Researcher: The target is a DUF4345 domain-containing protein from Actinomycetes: MRASTVARLQGVFNIVGGLWPLVHMRSFESVLGPKTDRWLVYTVAGLMVSIGGSQLSAASQETTARHARFVGAGAASTFAAIDVIYVMRRRISRMYLLDALMEAGWLAAWAVSARRSIR

The starting minibinder is: NIARKILIFMLGLAIVSLTILINELKEDAEESDDDDKEIIEEAIKFYEGILEVQEEVYEEQEKEMEKEQ

In silico complex, binder last:
């Protein structure tokens, strides 16, 4: 699995996912639950778009795509941990487990990509 | 309902992404020695499990959208 593939796919995922509440917060809340502090949602969403943009920018070559691993794994582990912890604490919608699965997928993709680069 | 349409779009994106990852892993497995192939096949099973969940939810949301028509 190439680092450029992971950077492109996760980059698009982060951009589109971040754009959702930025463009249409009401539908985001309809699916993922009402948000008391929408300003925090906007802040996270903006950072998500920025991370995704950086990943797409890095994805054009295999060497630069490897650098997207640091922010990609960091973002994915953060989202996966928050999703699981706060769904278990019944503070956020169970729909976040769909995100948790995808975030686990990005972490696994970076791990597999790193093994290929050792060849 | 626009929320359902957006959710279906997001699920579709996830499904396409997982399909691309699985296909690349299958190609890697065909070109690998026996030890590496076993590890790659475990990763494929992991992604196929995630894909099944996303496809199931996608189909449920499509059925709900048809009821709204």
């Amino acid at each position: 699995m190439r680092a450029s593939t992971v950077a492109r796919l996760q980059g698009v995922f982060n951009i589109v996912g971040g754009l959702w509440p930025l463009v249409h917060m009401r539908s985001f809340e309809s699916v993922l639950g009402p948000k008391t502090d929408r300003w925090l949602v906007y802040t996270v969403a903006g950072l998500m778009v920025s991370i995704g943009g950086s990943q797409l920018s890095a994805a054009s070559q295999e060497t630069t795509a490897r650098h997207a691993r640091f922010v990609g794994a960091g973002a994915a582990s953060t989202f996966a941990a928050i999703d699981v912890i706060y769904v278990m604490r019944r503070r956020i919608s169970r729909m976040y487990l769909l995100d948790a699965l995808m975030e686990a997928g990005w972490l696994a993709a970076w791990a597999v990509s790193a093994r290929r680069s050792i060849r | 309902n626009i929320a359902r349409k957006i959710l279906i779009f997001m699920l579709g994106l996830a499904i396409v992404s997982l399909t691309i990852l699985i296909n690349e892993l299958k190609e890697d497995a065909e070109e690998s020695d026996d030890d590496d192939k076993e590890i790659i096949e475990e990763a494929i099973k992991f992604y196929e499990g995630i894909l099944e969940v996303q496809e199931e939810v996608y189909e449920e949301q499509e059925k709900e959208m048809e009821k709204e028509q």

Every structure and binding outcome here is a prediction, and nothing has been measured.

What does Ile6Pro do to the binder?

Modeller: It ranks far worse. Ile6, in the binder's first helix, rests against target Trp20, and with proline there is no reliable predicted complex. Proline lacks a backbone amide hydrogen, so it probably disrupts the helix as well as the packing.

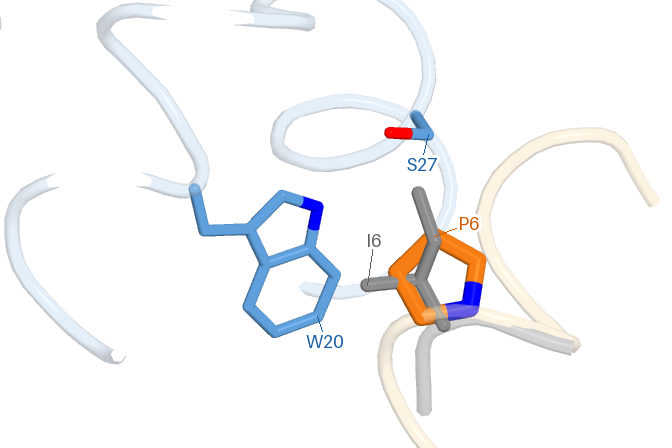
Ile6Pro overlaid on the earlier pose, with the old side chain gray, the new one orange, and target Trp20 and Ser27 blue. Only one of the repeated predictions is pictured each time, with dashes for its possible hydrogen bonds; some don't hold up in repeat predictions, and the text doesn't count them.

Researcher: What about Leu21Glu + Glu24Tyr + Phe46Met?

Modeller: Computed binding falls sharply, and the binder's placement becomes uncertain. Originally, binder Leu21 contacts target Met1 and Leu9, while binder Phe46 covers target Ala104 and Ala108. Binder Glu24 forms a salt bridge with target Arg2 and hydrogen bonds to its backbone and to target Thr5. Adding charge to a nonpolar patch or losing those polar links could each hurt.

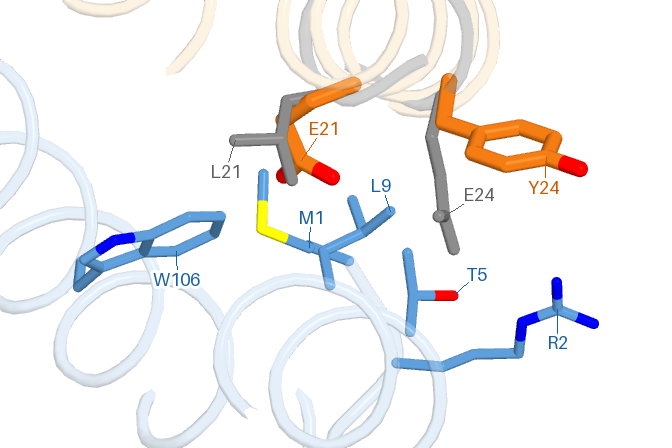
Glu24Tyr and Leu21Glu overlaid on the earlier pose, near target Met1, Arg2, Thr5 and Leu9.

Researcher: And Leu18Phe + Asp28Asn + Phe46Tyr?

Modeller: That is a much poorer predicted binder. Binder Phe18 reaches beyond target Met102 to Gly105 and Trp106, and binder Tyr46 hydrogen bonds to target Ala104. However, binder positions 28 and 54 lose hydrogen bonds to the target backbone, and binder Leu7 and Val57 leave target Met95 and Leu98, respectively. The added bulk may shift the helices.

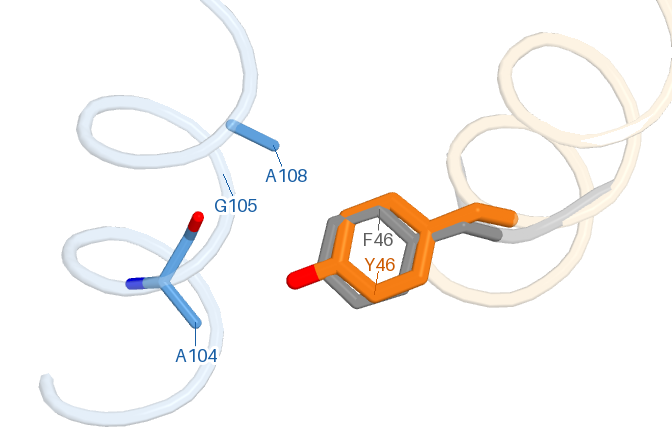
Phe46Tyr with target Ala104, Gly105 and Ala108.

Researcher: How does Ala3Leu + Glu24Asp + Asp36Ser fare?

Modeller: The predicted effect is strongly negative, with no dependable binding arrangement. Leucine enlarges the small side chain against target Ser27, aspartate shortens the reach toward target Arg2 and Thr5, and serine cannot keep binder Asp36's salt bridge with target Arg115. This round cannot separate their effects.

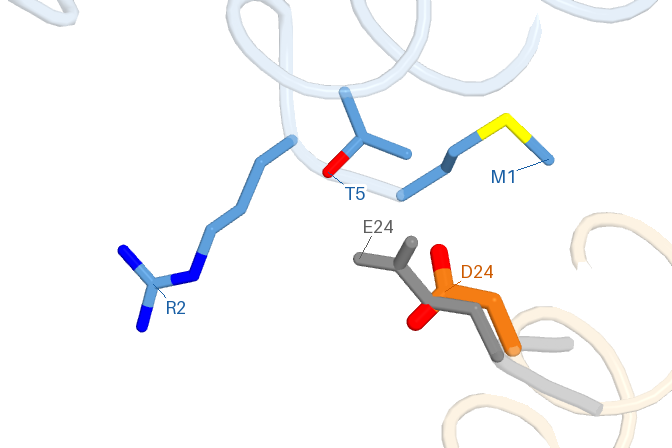
Glu24Asp with target Met1, Arg2 and Thr5.

Researcher: What happens with Ala3Gln alone?

Modeller: Computed binding goes down steeply. Alanine fits against target Ser27, whereas the glutamine variant cannot be placed with confidence. I infer that there is little room here.

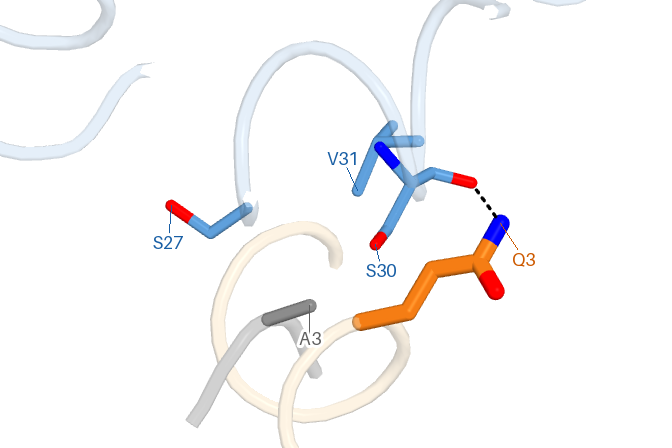
Ala3Gln with target Ser27, Ser30 and Val31.

Researcher: And Ile2Gln + Met10Phe + Leu18Glu?

Modeller: It ranks much worse, and its position on the target is unresolved. Binder Ile2 only grazes target His24, but binder Met10 lies against target Val16 and Trp20, and binder Leu18 against target Met102. A rigid ring or a carboxylate may fit poorly where those aliphatic side chains sit.

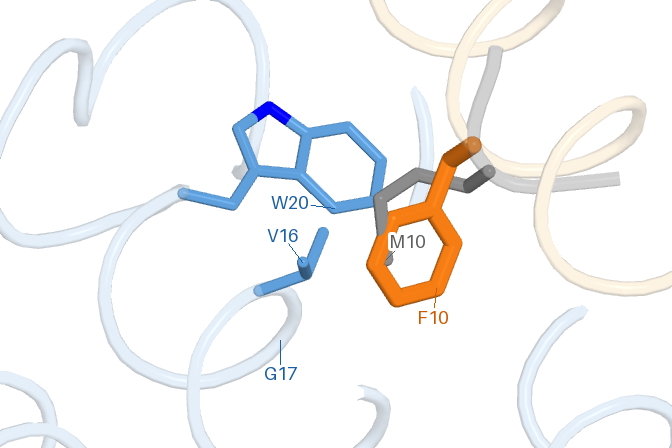
Met10Phe with target Val16, Gly17 and Trp20.

Researcher: What does Ile2Tyr + Leu21Trp + Leu25Tyr give?

Modeller: A far weaker modelled interaction, without a trustworthy pose. Binder Leu21 and Leu25 both meet target Met1 in the starting design. Large aromatics may crowd that spot, though no single change can be blamed.

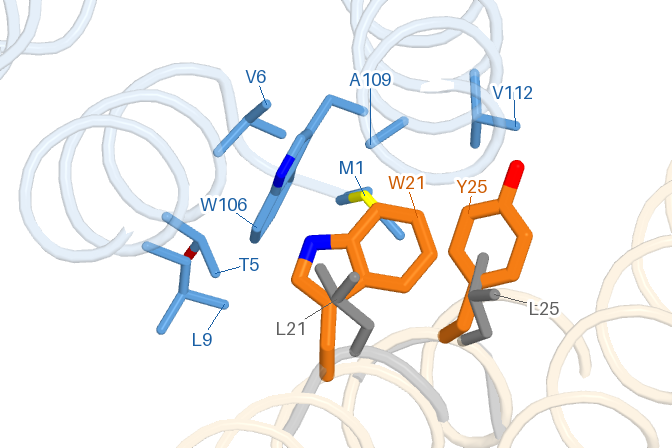
Leu21Trp and Leu25Tyr overlaid on the earlier pose, near target Met1, Leu9, Trp106 and Val112.

Researcher: How about Ile20Pro?

Modeller: The predicted effect is large and negative. Binder Ile20 leans on target Leu9, and the proline variant has no clear docking position. As at position 6, proline probably distorts the first helix.

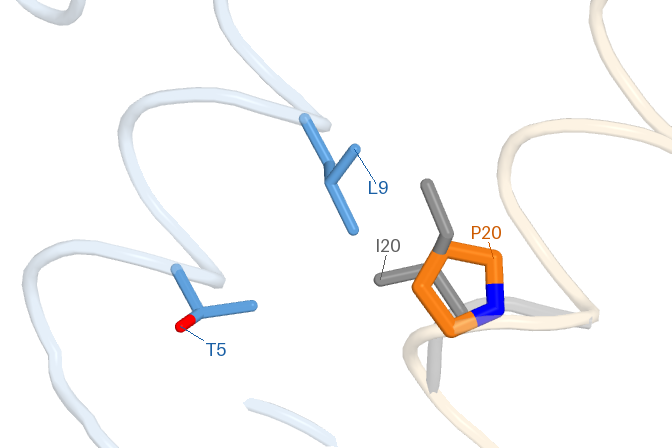
Ile20Pro with target Thr5 and Leu9.

Researcher: And Ala3Thr + Val53Leu + Gln54Val?

Modeller: Computed binding drops a long way. Binder Thr3 still meets target Ser27, but in the second helix, position 53 now only brushes target Leu101. Valine at 54 loses glutamine's hydrogen bond to the target Leu98 backbone and its contact with target Met102. These losses plausibly outweigh the packing gained elsewhere.

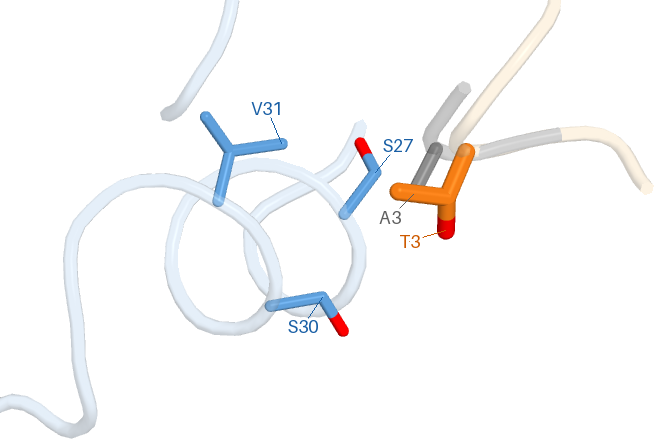
Ala3Thr with target Ser27, Ser30 and Val31.

Researcher: What comes of Leu18Met + Phe46Tyr + Tyr47Arg?

Modeller: A much poorer predicted binder, with no convincing pose. Binder Tyr47 originally lies over target Gly105 and hydrogen bonds to the backbone there and at target Ala109. Arginine may suit this uncharged surface badly, but the other changes could contribute.

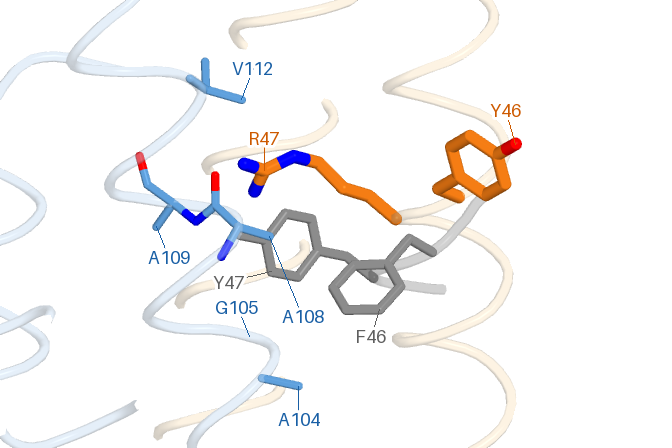
Tyr47Arg and Phe46Tyr with target Ala104, Gly105, Ala108 and Ala109.

Researcher: What about Glu52Lys?

Modeller: It ranks better and is carried forward as the best design so far. Neither side chain at this second-helix position keeps a steady contact with the target. Binder Phe46 gains packing against target Gly105, but the contacts do not clearly explain the improvement.

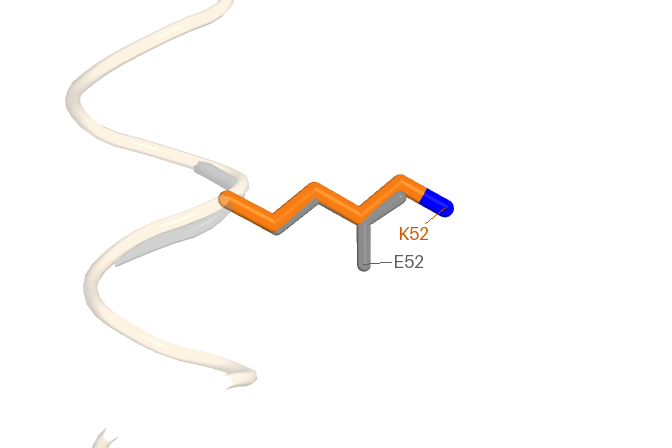
Glu52Lys, with no target residue close enough to be drawn.

Researcher: On that design, what does Leu25Phe do?

Modeller: The modelled interaction gets much weaker. The ring keeps leucine's contact with target Met1 and adds target Val112, but neighbouring binder Glu24 loses its hydrogen bonds to target Arg2 and Thr5. Extra packing seems a poor trade for that polar network.

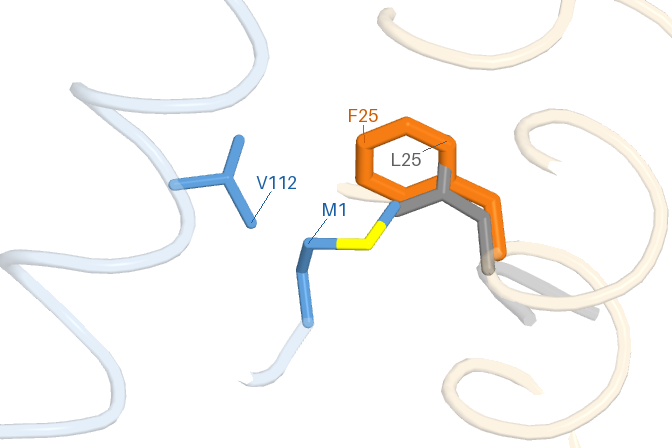
Leu25Phe with target Met1 and Val112.

Researcher: And Glu24Asp by itself?

Modeller: It ranks far worse. Glutamate nestles against target Met1 and Thr5 while making its hydrogen bonds, whereas aspartate hardly reaches target Met1 and Arg2. The charge is unchanged, so side-chain length is the likely reason.

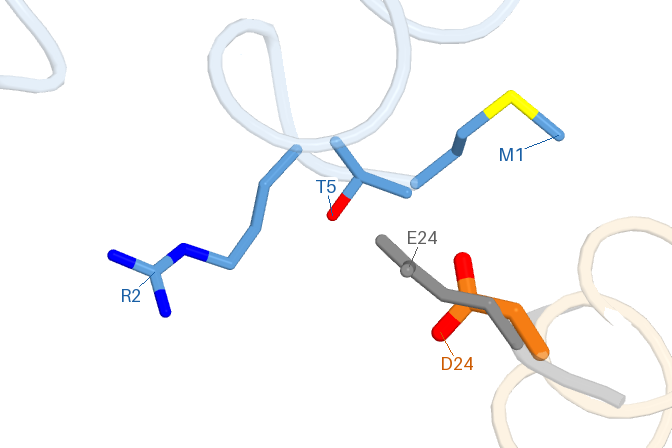
Glu24Asp with target Met1, Arg2 and Thr5.

Researcher: How does Leu11Asp fare?

Modeller: Computed binding falls greatly. Binder Leu11 only skims target Leu98, yet with aspartate there, binder Gln54 loses its hold on target Leu98 and Met102. A charge on the first helix may disturb how the second sits.

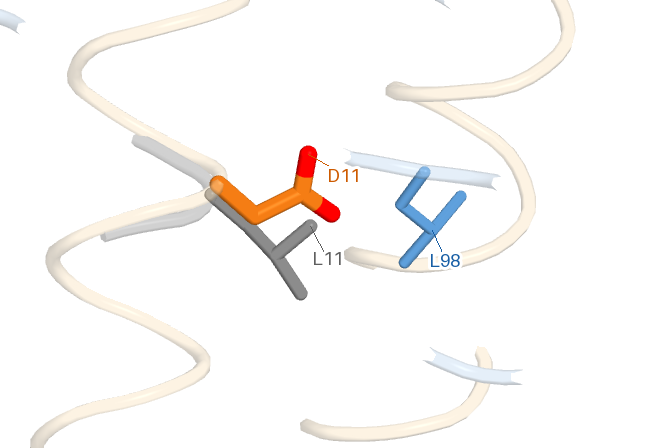
Leu11Asp with target Leu98.

Researcher: What happens with Ala3Gly + Ile39Phe + Ile40Tyr?

Modeller: The predicted effect is positive, so all three join Glu52Lys in the best design so far. Where binder Ile39 merely grazes target Arg115, phenylalanine packs against both it and target Val112. Binder Tyr40 gains a light touch on target Val112 and Arg116, Gly3 loosens the contact with target Ser27, and binder Ser17 now meets target Leu9. The phenylalanine may fill spare space, but its contribution is not isolated.

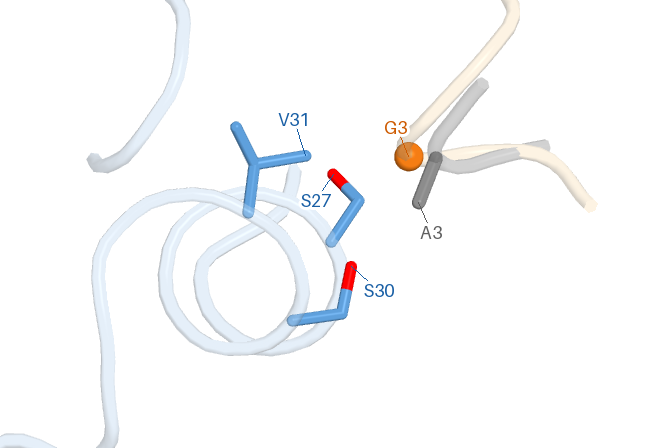
Ala3Gly with target Ser27, Ser30 and Val31.

Researcher: And Asn1Ser + Tyr47Leu + Glu66Ala?

Modeller: Computed binding stays about level, and the changes are not kept. Binder positions 1 and 66 have little or no target contact either way. Binder Leu47 still covers target Gly105 without tyrosine's hydrogen bonds. New packing elsewhere, including binder Ser17 and Leu21 against target Trp106, may compensate.

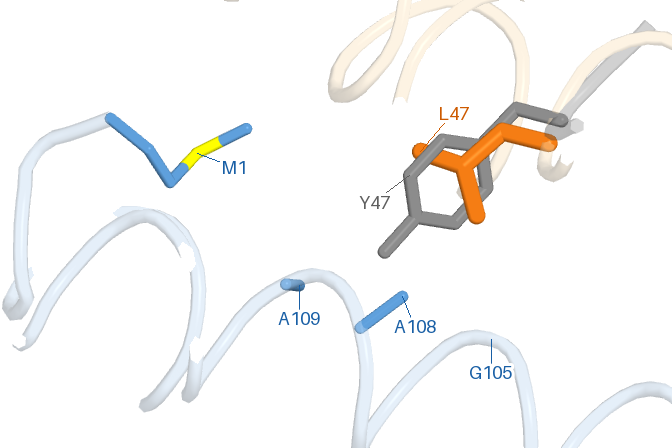
Tyr47Leu with target Met1, Gly105, Ala108 and Ala109.

Researcher: What about Ala14Gly + Leu25Tyr + Tyr40Arg?

Modeller: The modelled interaction weakens greatly. Glycine gives up most of alanine's contact with target Met102, and binder Arg40 finds no steady target partner. Binder Tyr25 reaches target Val112, while binder Glu24 loses its hydrogen bond to the target Arg2 backbone. That echoes Leu25Phe, though any of these changes could contribute.

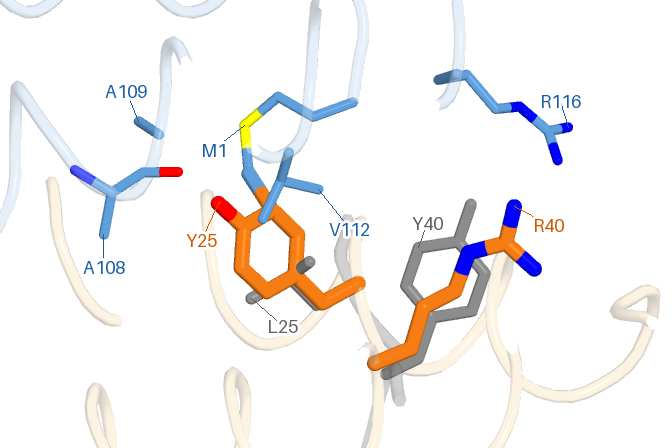
Leu25Tyr and Tyr40Arg with target Met1, Val112 and Arg116.

Researcher: Which design is best overall?

Modeller: The one carrying Ala3Gly + Ile39Phe + Ile40Tyr + Glu52Lys. It ranks far better than the start and has a confidently predicted interface. Its sequence is: NIGRKILIFMLGLAIVSLTILINELKEDAEESDDDDKEFYEEAIKFYEGILKVQEEVYEEQEKEMEKEQ

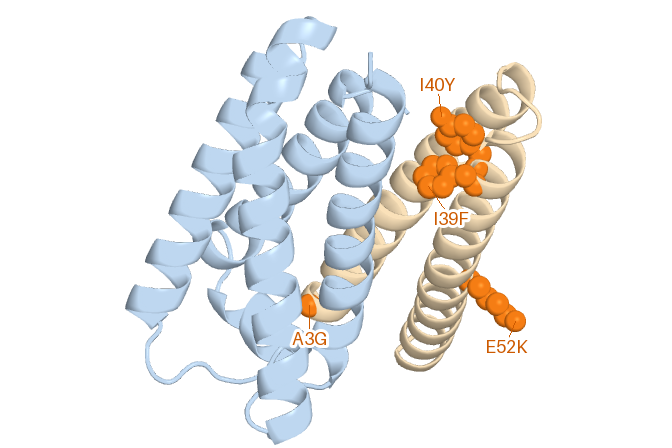
The final complex, with the target pale blue, the binder pale orange and the side chains that differ from the start as orange spheres.

Researcher: What does this target want from a binder?

Modeller: The predictions favor two helices presenting a largely nonpolar face. On the first, binder Ile6, Leu7, Met10, Leu13, Ala14, Leu18, Ile20, Leu21 and Leu25 cover a surface that includes target Trp20, Val16, Met102, Leu9 and Met1. On the second, binder Phe39 meets target Val112 and Arg115, and binder Phe46 and Tyr47 lie over small target residues, with leucine apparently tolerated at 47. Binder Ile50, Val53 and Val57 cover target Leu101 and Leu98.

Polar contacts appear to need precise reach, most clearly glutamate at binder position 24. The favored design also keeps backbone hydrogen bonds from binder Asp28 and Gln54 to the target, and salt bridges from binder Asp28 and Asp36 to target Arg116 and Arg115, respectively. A small residue at binder position 3 is favored, as is lysine at 52, though the latter is unexplained.

The predictions argue against proline in the binder's first helix, aspartate at 11 or 24, and aromatics at 25, where added packing comes with lost hydrogen bonding.